Mutating a nanobody against a DUF427 domain-containing protein

The surface this nanobody covered was a strand near the target's C-terminus, the loop leading into it, and a neighboring loop from earlier in the chain. The target was a DUF427 domain-containing protein from Alphaproteobacteria. All structures and effects below came from computation, not from experiment.

Target sequence: MQGGKQPGPDHPITLEPTNSKVIVRIGSTIVAESSDALLLRETSHQPVFYIPRSDVMMDCLKRSATRTHCPYKGDASYFSVDGGTKDIAWSYVDPFDHMNAIKAYLAFYPDRVDAIETVPM

Starting nanobody: QVQLVESGGGVVQAGGSLRLSCAASGSNVIIIRMAWYRQAPGNVRRLVAAIRTANGDINYEDSVRGRFTISRDNAENTVSLQMNSLKPEDTAIYYCNVSTFNPNRLSYRSSWGQGTQVTVSS

Numbering runs sequentially along each chain, with no antibody scheme. Mutations were always in the binder, and each trial was built on and compared with the best design so far, which I call the template.

In trial 1, the I32L/Y108H variant was predicted to be a far weaker binder than the template. In the starting model, CDR1 residue I32 rested against the target's Q46 and P110. Y108 in CDR3 lay against those same residues and I116, hydrogen bonded to the P47 backbone, and paired its own backbone with that of I116. The variant could not be placed reliably. Histidine is shorter and lacks tyrosine's hydroxyl, which made it the likelier suspect.

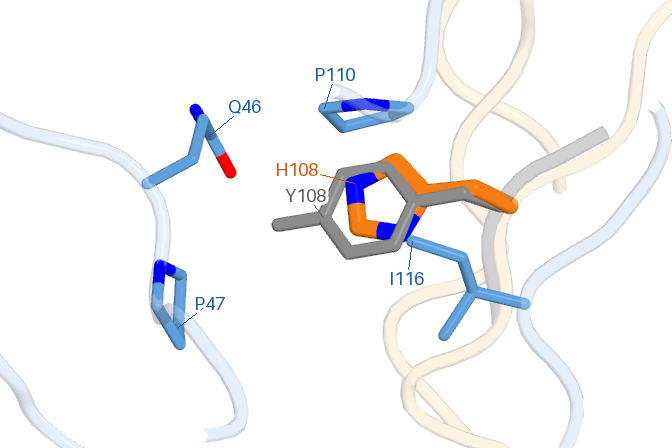
Y108H beside target Q46, P47, P110 and I116, with the old side chain gray, the new one orange and the target's residues blue. Throughout, dashed lines are the polar contacts of just the one model drawn; the text counts only contacts that most of the models share.

With I32Y, Y108W and S110Y in trial 2, affinity was expected to fall sharply. The binder's S110, in CDR3, had sat against target D114 with their backbones hydrogen bonded. All three replacements added bulk, and no dependable complex emerged. Crowding was a plausible cause, though I could not assign it to one position.

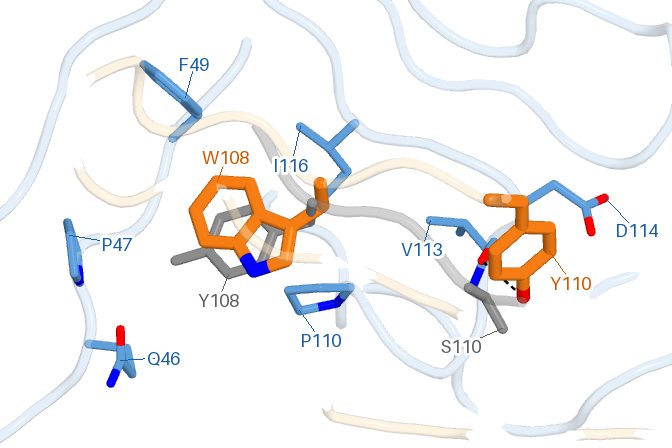
Y108W and S110Y near target Q46, P47, F49, P110, V113, D114 and I116.

As long as I30S, R105K and S110A were included, in trial 3, the binder was predicted to fall well short of the template. I30 in CDR1 had only grazed target Q46, while R105 in CDR3 and S110 had hydrogen bonded through their backbones to target T118 and D114. Such bonds can usually survive these swaps, so the old contacts did not explain why the model found no convincing binding mode.

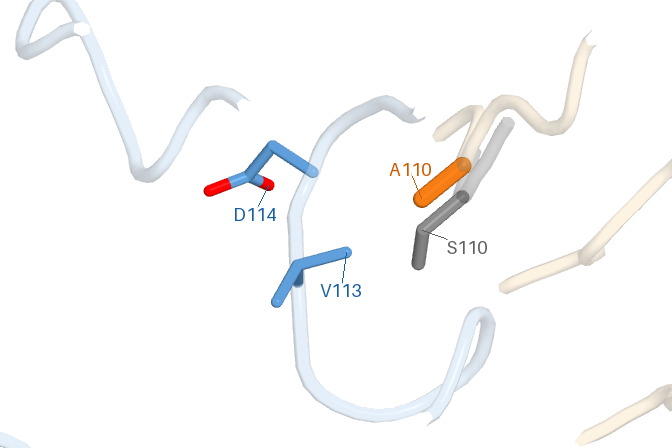
S110A next to target V113 and D114.

As a result of I32Y, F101Y and R109Q in trial 4, predicted affinity decreased. In CDR3, F101 had leaned on target P47, and R109 had formed a salt bridge with target E117 while sitting near the like-charged R25. Y101 hydrogen bonded to Q46 instead, Q109 made only glancing contact, and Y32 gave up the snug fit against Q46 and P110. Binder L106 picked up target L39 and F49, but S99 lost D111 and Y108 lost Q46. Looser packing around the two target loops may have outweighed the gains.

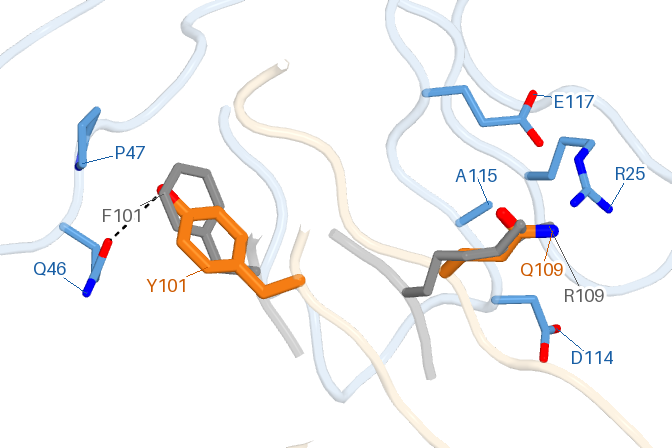
R109Q and F101Y among target R25, Q46, P47, D114, A115 and E117.

Trial 5 brought S99L, N104A and R105T, all in CDR3, which together hurt predicted binding. L99 reached target P110 as well as the D111 that serine had touched. T105 kept the backbone bond to T118, and position 104 made no lasting contact either way. L106 again found L39 and F49, but I32 came away from Q46 and P110, and Y108 from Q46. Those losses may have been the cost, though no single mutation could be blamed.

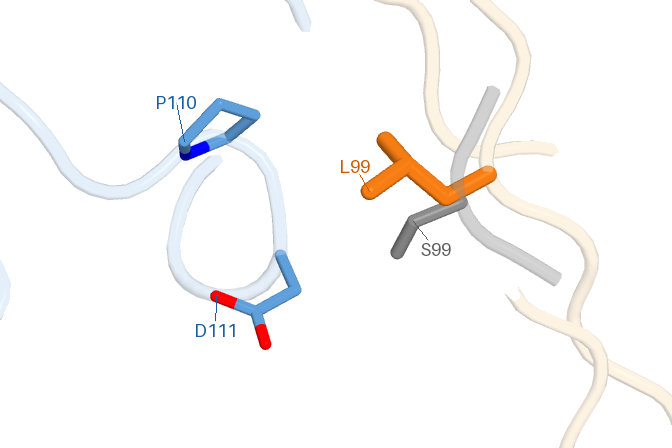
S99L beside target P110 and D111.

The I30S/R109D variant of trial 6 was modelled as a much weaker binder than the template, with no trustworthy placement on the target. Aspartate reversed the charge of a residue that had paired with target E117 and lay near D114, so repulsion was a reasonable guess. However, I30S, which trimmed a light contact with Q46, had also been present in trial 3 and could have contributed.

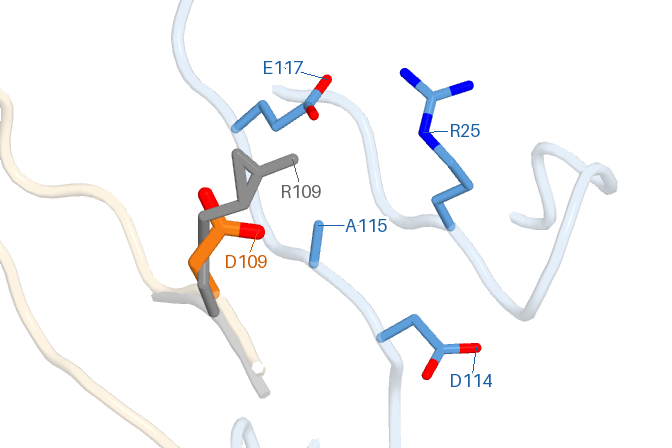
R109D near target R25, D114, A115 and E117.

With R33Q and R52W in trial 7, affinity was expected to stay put. R33 in CDR1 and R52 in CDR2 had both formed salt bridges with target D111. Q33 stayed against that aspartate and hydrogen bonded to it, while W52 only brushed it. Apparently a neutral polar partner could serve D111, although opposing effects of the two mutations might have cancelled. The template was kept.

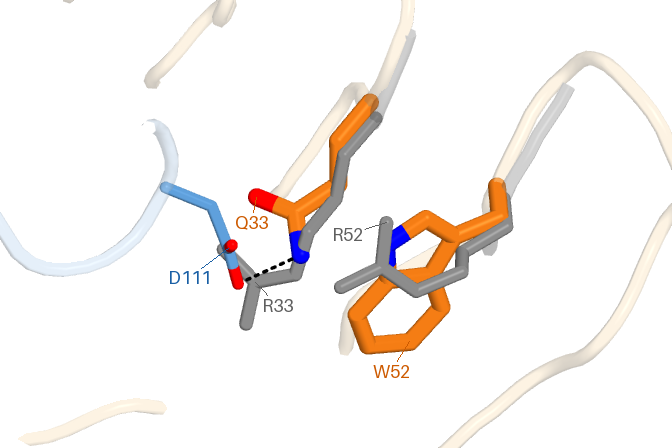
R33Q and R52W around target D111.

Carrying I32Y, R105Q and Y108T in trial 8, the binder was predicted to underperform the template badly. No reliable complex was obtained. Threonine is too short to be likely to span the target's Q46, P110 and I116 as Y108 had, or to reach the P47 backbone. That made it my main suspect, though the changes near Q46 and T118 were not separated from it.

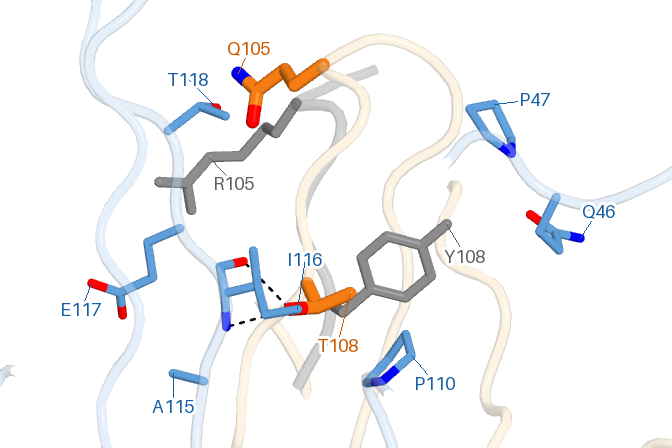
Y108T and R105Q with target Q46, P47, P110, A115, I116, E117 and T118.

As a result of R52A, F101N and S107K in trial 9, computed affinity dropped steeply, and the binder's position became uncertain. Alanine removed a salt bridge to target D111, and asparagine removed the ring that had rested on P47. Lysine put a long, charged chain where S107 in CDR3 had skimmed target I116, E117 and T118. Any of these could have mattered.

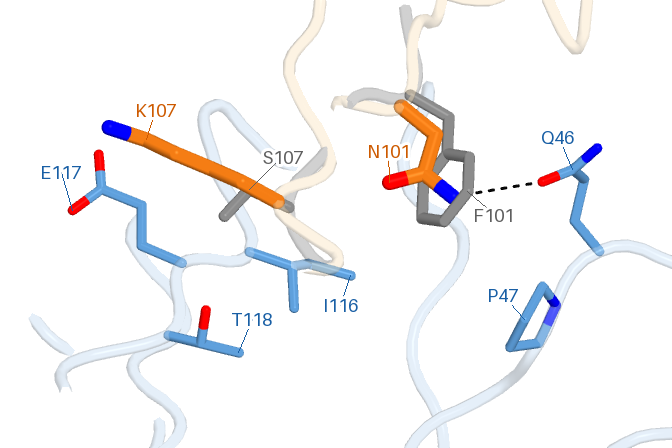
S107K and F101N near target Q46, P47, I116, E117 and T118.

Trial 10 tested S110P alone, and it severely hurt predicted binding. Serine had shared a backbone hydrogen bond with target D114, whereas proline has no amide hydrogen to donate and restricts the backbone's shape. There was no credible complex to inspect, but disrupted pairing with the target strand was the natural inference.

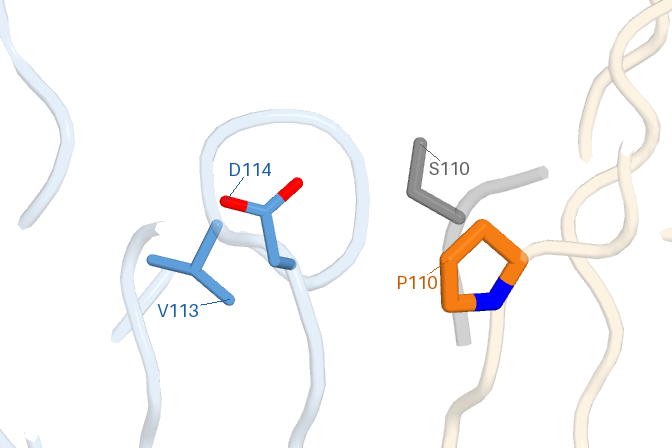
S110P next to target V113 and D114.

In trial 11, the F101Y variant was a weaker predicted binder than the template. Tyrosine kept phenylalanine's contact with target P47 and added one with Q46, so the contacts did not account for the decline. Perhaps the hydroxyl was costly to accommodate there. This mutation could also have contributed to the drop in trial 4.

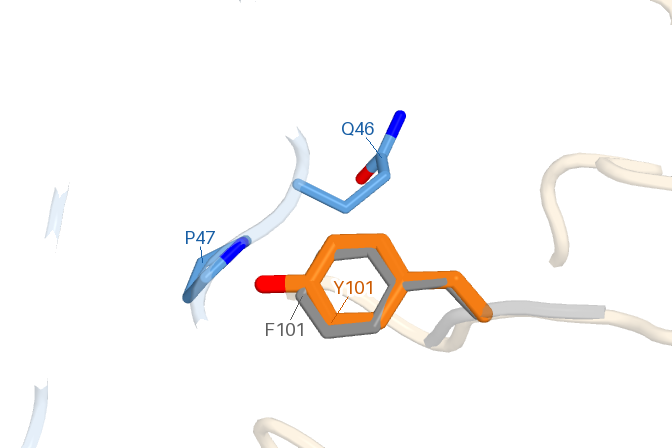
F101Y beside target Q46 and P47.

With N55G, S99L and S110N in trial 12, affinity was expected to increase. N110 kept the backbone pairing with target D114 and added hydrogen bonds to the backbone of target P110 and V113, a job well suited to asparagine's amide. L99 again covered P110 and D111, while position 55 in CDR2 had no steady contact before or after. Elsewhere, R105 gained a bond to the T118 backbone and L106 met F49, though I32 lost P110. Since S99L had also appeared in unfavorable trial 5, N110 was an attractive explanation, but it was not isolated. All three mutations went into the new template.

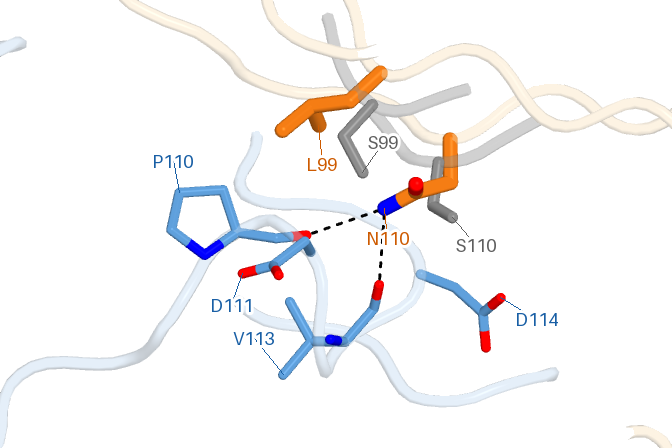
S110N and S99L against target P110, D111, V113 and D114.

With I32L and R109N included in trial 13, the binder was predicted to outbind that template. L32 touched target Q46 just as isoleucine had. N109 gave up the salt bridge with E117 and made only light contact with D114 and A115, but it also removed the positive charge near R25. That relief may have helped, although the similarly neutral R109Q had lost ground in different company. Both mutations were carried forward, and I32L now looked an unlikely sole culprit for trial 1.

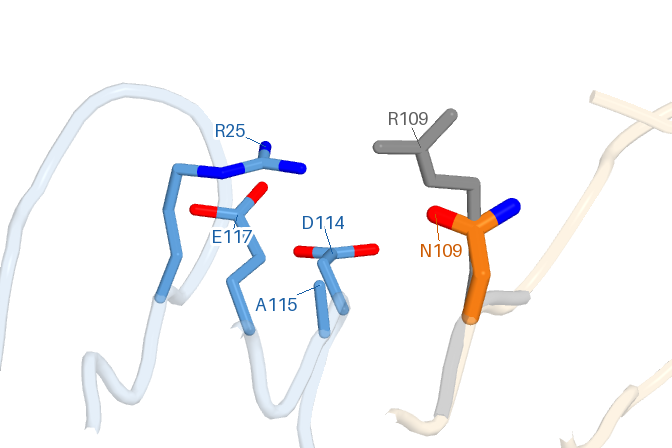
R109N among target R25, D114, A115 and E117.

After R105K in trial 14, predicted affinity held. Lysine preserved the bond from the binder's backbone to target T118 but lost arginine's additional bond to the T118 backbone. That extra bond seemed to be worth little, and the template retained R105.

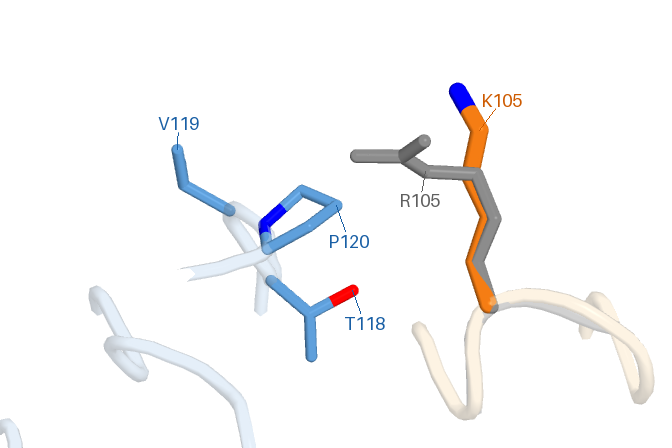
R105K near target T118, V119 and P120.

Trial 15 combined L99Y and Y108S, which did heavy damage to predicted binding and left no well-defined complex. Serine removed the ring that had lain among target Q46, P110 and I116, along with the reach to bond to P47. Tyrosine at 99 may also have crowded P110 and D111. Like the earlier replacements of Y108, this one came with another change, so the blame remained shared.

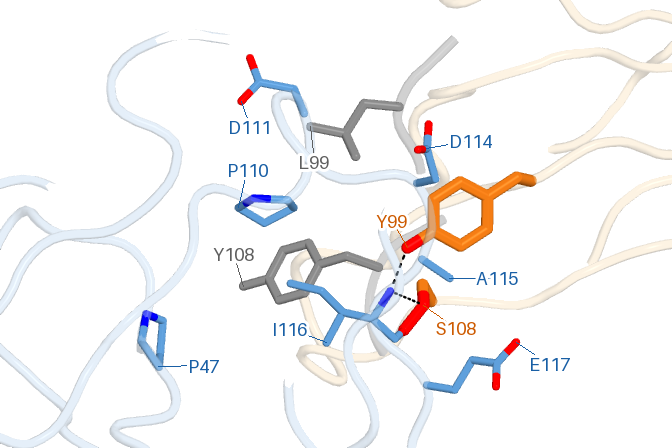
Y108S and L99Y with target P47, P110, D111, D114, A115, I116 and E117.

The L99V variant in trial 16 was computed to be a weaker binder than the template. Valine still touched target P110 and D111, but the binder's N110 switched a hydrogen bond from the backbone of P110 to that of D111. The shorter, beta-branched side chain may have fitted this loop less well and shifted its neighbor. Leucine stayed.

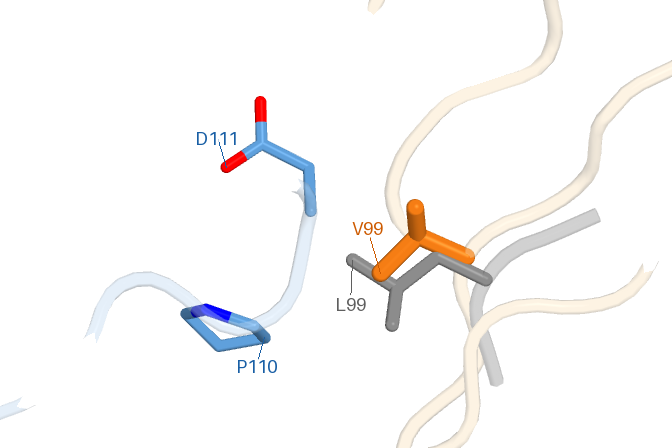
L99V beside target P110 and D111.

With R52W alone in trial 17, affinity was expected to rise. Arginine's salt bridge with target D111 gave way to tryptophan lying against that residue, while R33 kept its own salt bridge. A broad ring may have been more useful than another positive charge once D111 had a partner. In trial 7, W52 had made only slight contact and brought no net gain, but that variant carried R33Q on an earlier template. This time the mutation was kept.

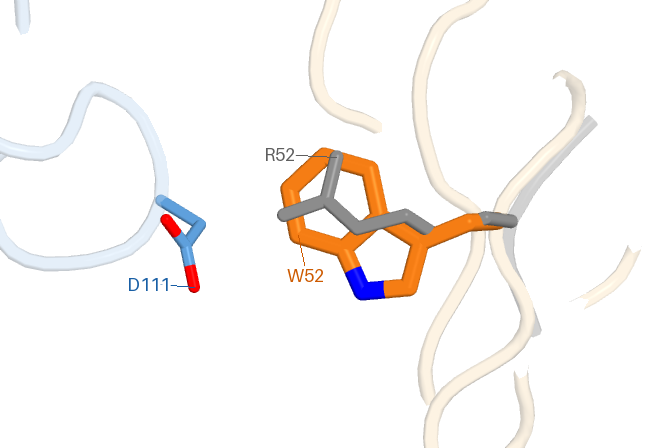
R52W next to target D111.

That left the best design overall, carrying I32L, R52W, N55G, S99L, R109N and S110N. It had a confidently modelled interface and was predicted to bind far better than the starting nanobody.

Final nanobody: QVQLVESGGGVVQAGGSLRLSCAASGSNVIILRMAWYRQAPGNVRRLVAAIWTAGGDINYEDSVRGRFTISRDNAENTVSLQMNSLKPEDTAIYYCNVLTFNPNRLSYNNSWGQGTQVTVSS

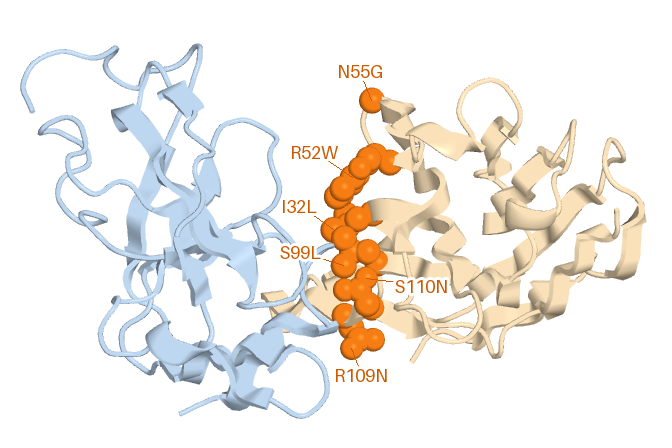
The whole final complex, with the target pale blue, the binder pale orange and the side chains that differ from the start as orange spheres.

For this target, the predictions favored a CDR3 that bonded through its backbone to the strand, with binder positions 105, 108 and 110 meeting target T118, I116 and D114. Tyrosine at 108 also bridged the two target loops, and every variant replacing it fared far worse, though always alongside other mutations. Position 110 did well with asparagine, whose amide could reach the target's backbone, while 105 accepted arginine or lysine.

Around that core, the models favored hydrophobic side chains in the binder: leucine at 99 against target P110 and D111, phenylalanine at 101 on P47, leucine at 106 on F49 and leucine at 32 by Q46. Target D111 was best served by R33 for charge and W52 for packing, and a neutral asparagine at binder 109 was compatible with the mixed charges of target R25 and E117. The clearest things to avoid, each predicted to weaken binding on its own, were proline at 110, tyrosine at 101 and valine at 99. An acidic residue at 109 looked risky too, on less direct evidence.